How does a binder grip a surface where acidic, basic and greasy side chains sit side by side? That is the problem posed by this site on a fucose-specific lectin from Dothideomycetes, and the binder here is a nanobody. All structures, and every gain, loss or tie reported, are computed rather than measured.

Target: MGATKIRTVESTGVKLAEKCKEITKYDCSEPTWTTHQDRDEIAPPAGTVAIVVDLRNAWGSIRIYQTQNDDYVDMVGMDEKKNLVIVPWQDDWTYLCTGSPQVGCVMKK

Starting nanobody: EVQLVESGGGLVQPGGSLRLSCTASGMIEYMTRMGWYRQAPGNQRELAATILKDGSTVYADSVKGRFTISRDKNTVYLQMNSLKPEDTAVYYCHLRVFPSRDREENYWGQGTQVTVSS

Predicted starting complex, target first:
């Protein structure tokens, strides 16, 4: 199990960017939000330093895979309900959606 | 049971090209990714290229600019240009499907040999 998952009470884009800067040490964009469909698998853009998974209001989860060797890394969902969850991101990860999760990609400025 | 039928491997000189294809016999409506992994002797299997449900593509750094993956329904193609001896490997087609919310299934082809040698 290899993903860091940081629950946060911060919910605005500016405050999330500040929190991601504290965690990643990069200047961070505000999250760019997408609401995904079930079974979407997403490769975040190059330069993504974190994602934010919004589990406050919607049923959903994500599974994280390392694409280079097709290994399962971790899941964000069942234990994190009613939270915003920041996940520091690594190159070659993808995430697979179940349900209709909302995910914000945070870029390095 | 899903079958993956691969073709297109072979022996080629450095700088040459090959085109691999892989056709899935079913379950493509549940596909989340489909693509190619490769394994050279003595190494772990590793990504060459894969295409995701939304049409986006992921490549290993070592093949970017030389390999192009594409999909037409239940068939994926890997166009391999400017081949190098380091590309020598068995290339395995890979299909990941999610036919239900808690059930991931992974299918692998039998592998096709690509040899790049003078």
């Amino acid at each position: 199990m290899g993903a860091t998952k940081i629950r946060t009470v911060e919910s605005t884009g500016v405050k999330l960017a500040e929190k991601c800067k504290e965690i990643t040490k990069y200047d961070c964009s505000e999250p760019t939000w997408t609401t995904h469909q079930d079974r979407d698998e997403i490769a975040p853009p190059a330069g993504t330093v974190a994602i934010v998974v919004d589990l406050r209001n919607a049923w959903g989860s994500i599974r994280i895979y390392q694409t280079q060797n097709d290994d399962y890394v971790d899941m964000v969902g069942m234990d994190e309900k009613k939270n915003l969850v920041i996940v520091p991101w690594q190159d070659d990860w993808t995430y697979l959606c179940t349900g209709s999760p909302q995910v914000g990609c945070v870029m390095k400025k | 049971e899903v079958q993956l039928v691969e073709s297109g491997g072979g022996l080629v000189q450095p700088g040459g090209s090959l085109r691999l294809s892989c056709t899935a016999s079913g379950m493509i409506e549940y596909m989340t990714r489909m693509g190619w992994y490769r394994q050279a002797p003595g190494n772990q299997r590793e990504l060459a290229a894969t295409i995701l449900k939304d049409g986006s593509t992921v490549y290993a750094d070592s093949v970017k600019g030389r390999f192009t993956i594409s999909r037409d329904k239940n068939t994926v193609y890997l166009q391999m240009n400017s081949l190098k001896p380091e590309d020598t490997a068995v290339y395995y087609c890979h299909l990941r499907v999610f036919p239900s919310r808690d059930r991931e299934e992974n299918y692998w082809g039998q592998g096709t040999q690509v040899t790049v040698s003078s």

Numbering is sequential along each chain, not by an antibody scheme. Each mutant is made from the running best, initially this nanobody, and compared with it.

## A hydroxyl in CDR3

Should I expect F to Y at position 98 to boost binding? No, a decline is predicted. Binder F98 rests against target R39, R63 and L96, and its backbone hydrogen-bonds to R39. With tyrosine, no reliable bound arrangement emerges. Room for the extra hydroxyl may be lacking.

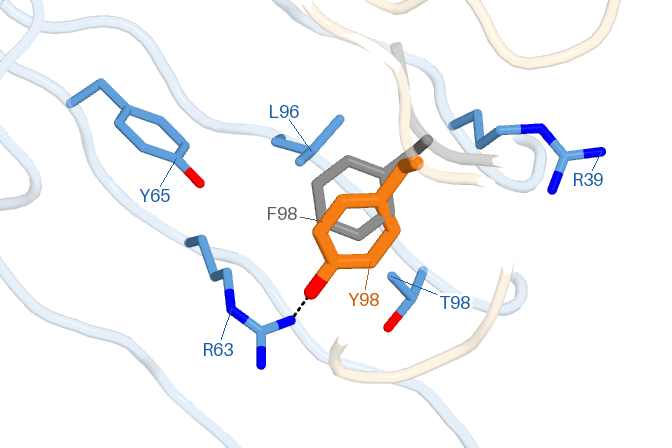
F to Y at position 98 near target R39, R63 and L96, with the old side chain gray, the new one orange and target residues blue. Only one of the repeated predictions is pictured each time, with dashes for its possible hydrogen bonds; a bond that most other predictions lack is treated as absent in the text.

## Exchanging bases

Should I expect R to K at position 96 to leave binding intact, or change it? Leave it intact, by prediction. Both side chains form salt bridges with target E41 and D70 and lie against Y65, so either positive group seems to serve. The running best stays.

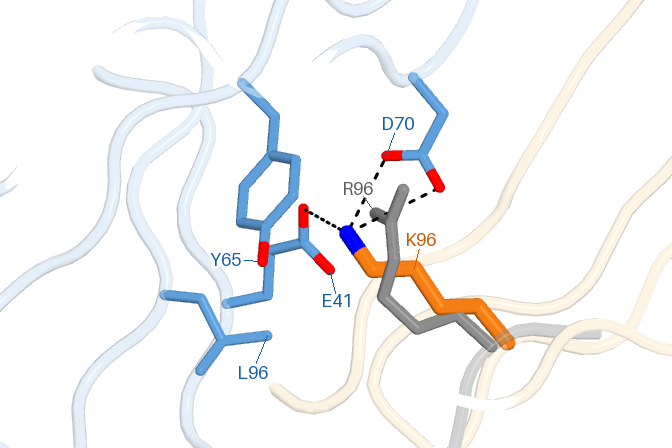
R to K at position 96, with target E41, Y65 and D70.

## Acid to amide

Suppose D to N at position 54 were introduced. What would happen to binding? It would likely improve greatly, and this mutant becomes the running best. Old and new residues alike only graze target E41 and I42, so direct contacts hardly explain the gain. Removing a negative charge near E41 may relieve repulsion.

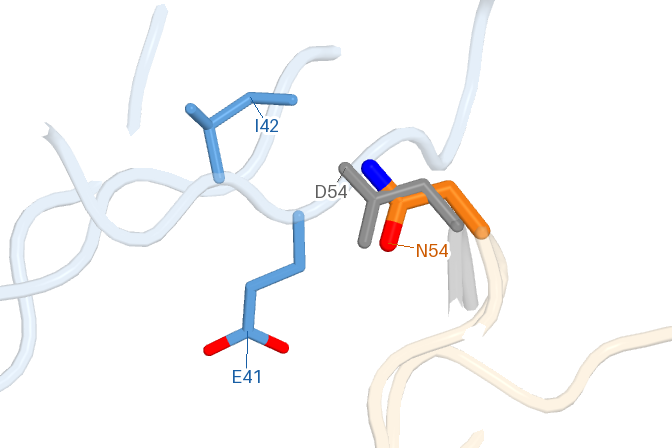
D to N at position 54, with target E41 and I42.

## Two changes in CDR3

Is R to K at position 96 with F to A at position 98 enhancing, neutral or detrimental for affinity? Enhancing, by prediction, and both mutations carry forward. Binder K96 retains both salt bridges. A98 keeps the backbone hydrogen bond to target R39 but gives up the ring's contacts with R63 and L96. Lysine alone was neutral earlier, hinting that shedding bulk helps, though alanine is never tested alone.

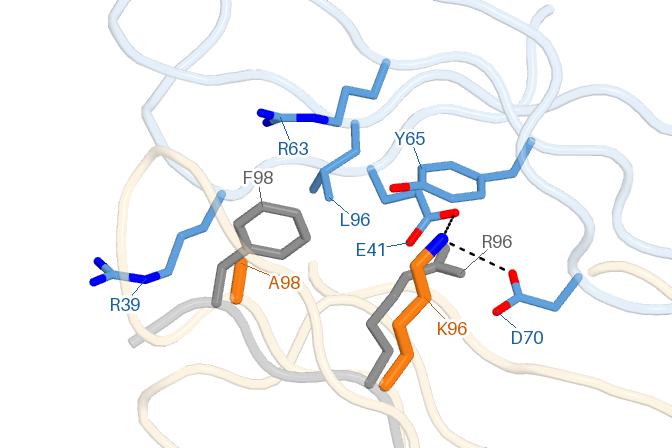
R to K at position 96 and F to A at position 98, with target R39, E41, R63, D70 and L96.

## A ring in CDR1

Is R to Y at position 33 an upgrade? No, a predicted downgrade. Binder R33 forms salt bridges with target E41 and D70. Tyrosine touches both and hydrogen-bonds to D70, but a neutral ring probably cannot replace the charge pairing.

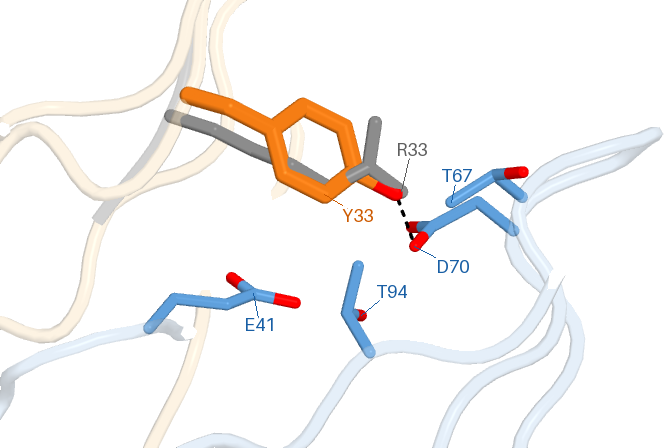
R to Y at position 33, with target E41 and D70.

## A shorter acid

Is E to D at position 104 affinity-enhancing, affinity-reducing or affinity-neutral? Affinity-neutral in the model, so it is not kept. Binder E104 touches and hydrogen-bonds to target Y65, whereas aspartate makes no lasting contact. The binder's neighbouring E105 picks up a hydrogen bond to Y65, perhaps compensating.

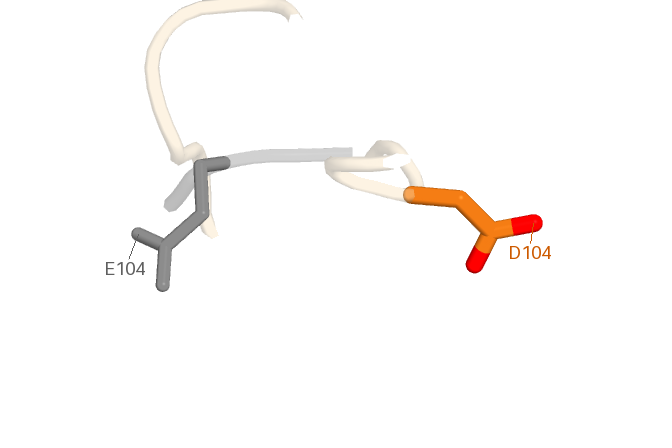
E to D at position 104, with the old binder laid onto the new pose and no target residue close enough to draw.

## Tryptophan in CDR3

Should I expect A to W at position 98 to boost binding? No, expect a decline. Tryptophan reaches target R63 and L96 as well as R39, but binder R33 and K96 lose some packing against the target's acids, and binder E104 comes close to the like-charged target D70. The bulk may unsettle its neighbours.

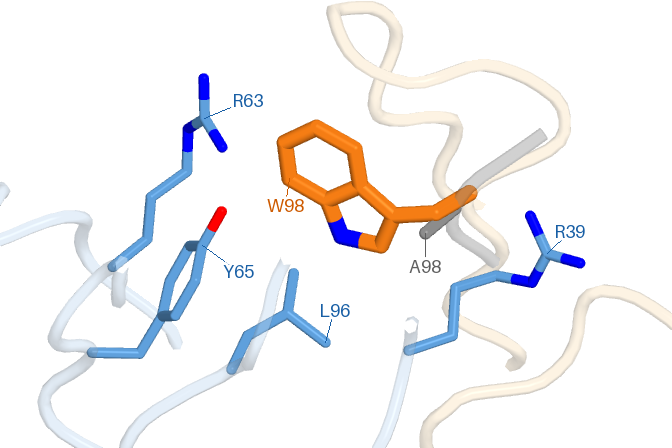
A to W at position 98, with target R39, R63 and L96.

## Amide to hydrocarbon

Should I expect N to I at position 106 to preserve binding, or change it? Preserve it, by prediction, and the running best stays. Isoleucine cannot make asparagine's hydrogen bond to target D70 and only brushes that residue. Binder H94 bonds to D70 instead, which may offset the loss.

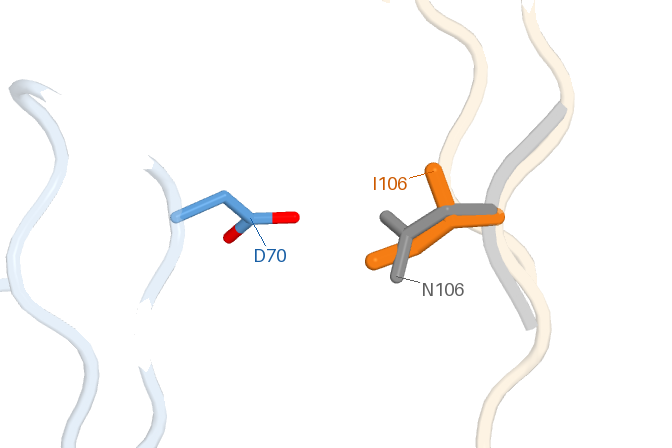
N to I at position 106, with target D70.

## Two larger side chains

What would happen to binding with T to R at position 32 and H to F at position 94? It would probably weaken sharply. Binder R32 replaces threonine's hydrogen bond to target E41 with salt bridges to E41 and D70, while F94 loses histidine's faint contact with D70. Binder Y37 also loses its hydrogen bond to the backbone of target T67. Crowding is plausible, but neither mutation can be singled out.

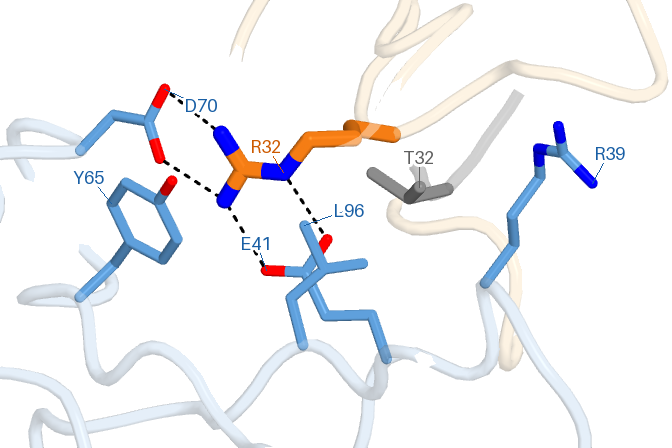
T to R at position 32, with target E41, Y65, D70 and L96.

## A reversal and an amide

How would you classify R to E at position 33 with A to Q at position 98? Strongly detrimental to predicted affinity. The model finds no convincing complex. Glutamate would put negative charge where arginine paired with target E41 and D70, a likely source of repulsion, though the larger glutamine beside target R39 may contribute.

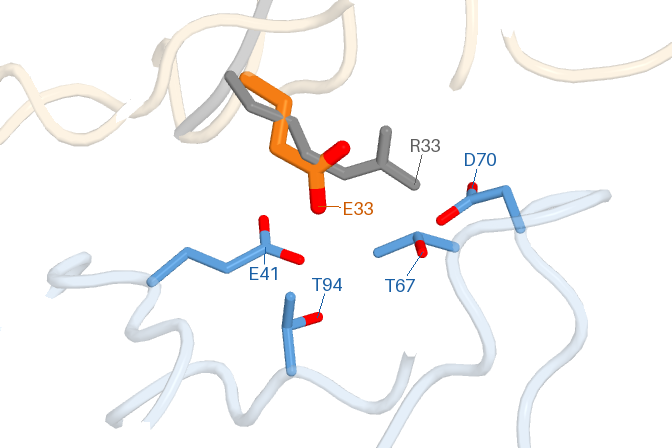
R to E at position 33, laid onto the earlier design's pose, with target E41 and D70.

## Two acids

Is T to D at position 32 with K to E at position 53 an upgrade? No, a large predicted downgrade, with no trustworthy placement on the target. Binder T32 had hydrogen-bonded to target E41, and binder K53 had formed a salt bridge with target D40. Both replacements would face like charges, and either or both could be responsible.

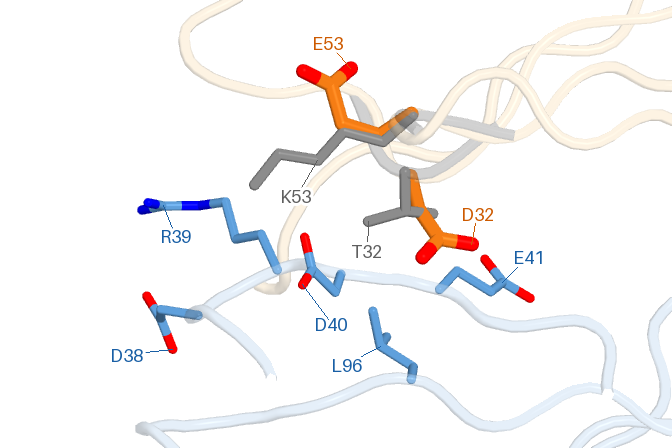
T to D at position 32 and K to E at position 53, laid onto the earlier design's pose, with target D38, D40 and E41.

## Base to aromatic

Does R to F at position 101 enhance affinity, reduce it or neither? Neither, by prediction, so arginine stays. It leans on target T98, whereas the phenylalanine version makes backbone hydrogen bonds to target R63 and T98. Side-chain identity seems to matter little here.

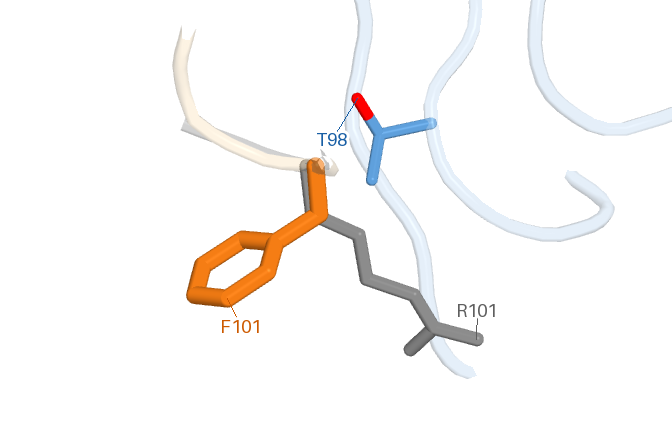
R to F at position 101, with target T98.

## Proline in CDR1

Should I expect R to P at position 33 to boost binding? No, expect a steep decline. No dependable complex is found. Proline cannot form arginine's salt bridges with target E41 and D70, and it may also distort the binder's backbone.

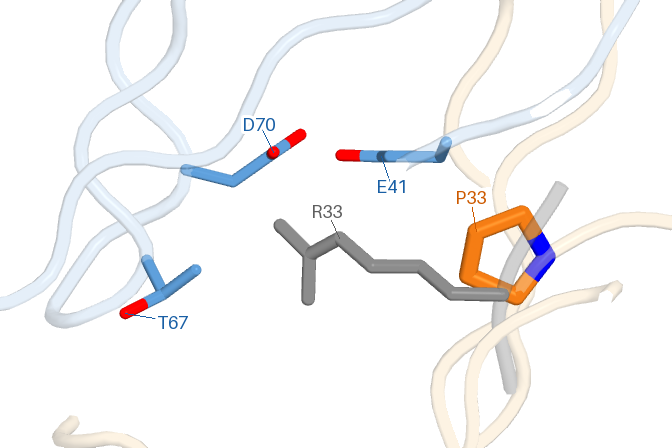
R to P at position 33, laid onto the earlier design's pose, with target E41 and D70.

## A longer side chain in CDR2

Should I expect V to M at position 58 to leave binding intact, or change it? Change it, for the better, in the prediction; this mutant becomes the running best. Valine scarcely reaches target A43 and T67. Methionine settles against both, plus D92 and T94, so its flexible length probably fills unused space.

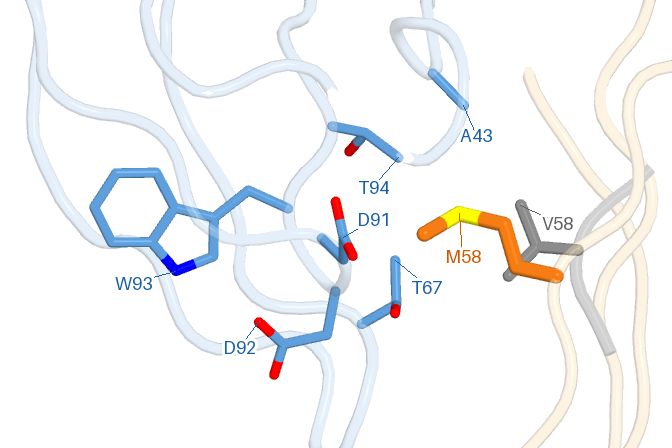
V to M at position 58, with target A43, T67, D92 and T94.

## Tyrosine in CDR3

Suppose A to Y at position 98 were introduced. How would binding respond? It would probably weaken greatly. Tyrosine keeps alanine's contacts with target R39 and L96 and adds hydrogen bonds to R39, R63 and T98, while binder D102 loses its bond to target T98. These contacts do not explain the drop, but it fits the earlier trouble with bulk here.

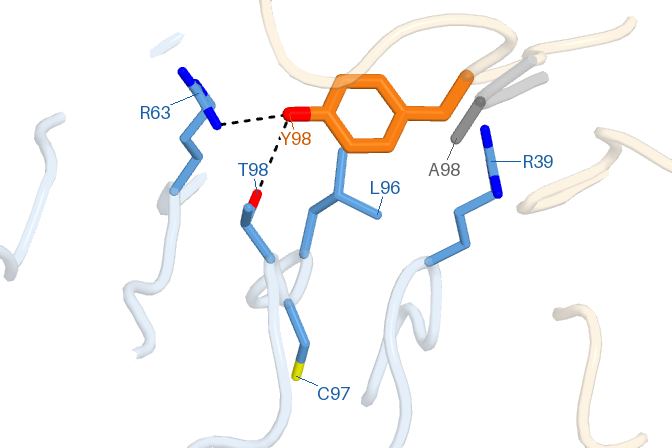
A to Y at position 98, with target R39, R63, L96 and T98.

## Lysine in CDR1

Would you class R to K at position 33 as enhancing, neutral or detrimental? Detrimental to computed affinity. Lysine keeps the salt bridges to target E41 and D70, so charge alone appears insufficient. Arginine's broad, flat tip may span the two acids better.

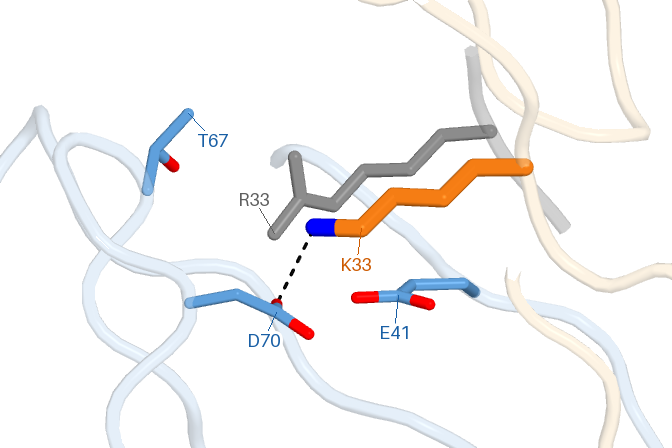
R to K at position 33, with target E41 and D70.

## What this target wants

The best design overall carries D to N at position 54, R to K at position 96, F to A at position 98 and V to M at position 58. Its modelled interface is confident, and it is predicted to bind far better than the start.

Final nanobody: EVQLVESGGGLVQPGGSLRLSCTASGMIEYMTRMGWYRQAPGNQRELAATILKNGSTMYADSVKGRFTISRDKNTVYLQMNSLKPEDTAVYYCHLKVAPSRDREENYWGQGTQVTVSS

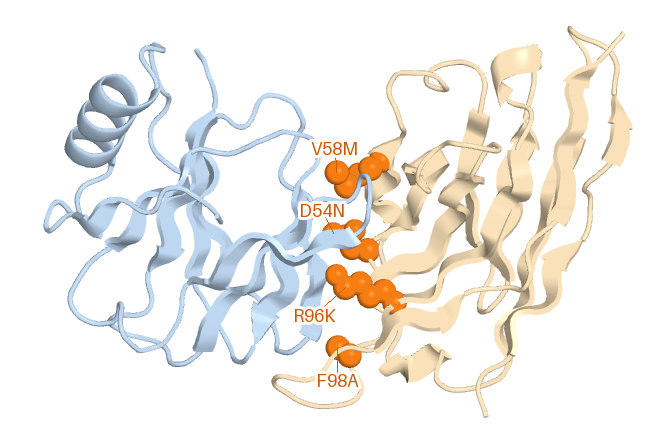
The final complex, with the target pale blue, the binder pale orange and side chains that differ from the start as orange spheres.

The predictions favor positive charge facing target E41 and D70: arginine specifically at binder position 33, and lysine or arginine at 96. They favor neutral asparagine at 54, small alanine at 98 and long, flexible methionine at 58. Binder T32 bonds to target E41, while binder Y37, L47 and L52, never varied, supply further contacts. Positions 101, 104 and 106 tolerate the replacements tried.

The predictions argue against replacing binder R33, putting large rings at 98 or adding acids opposite the target's acidic residues, even where a mutation brings extra contacts.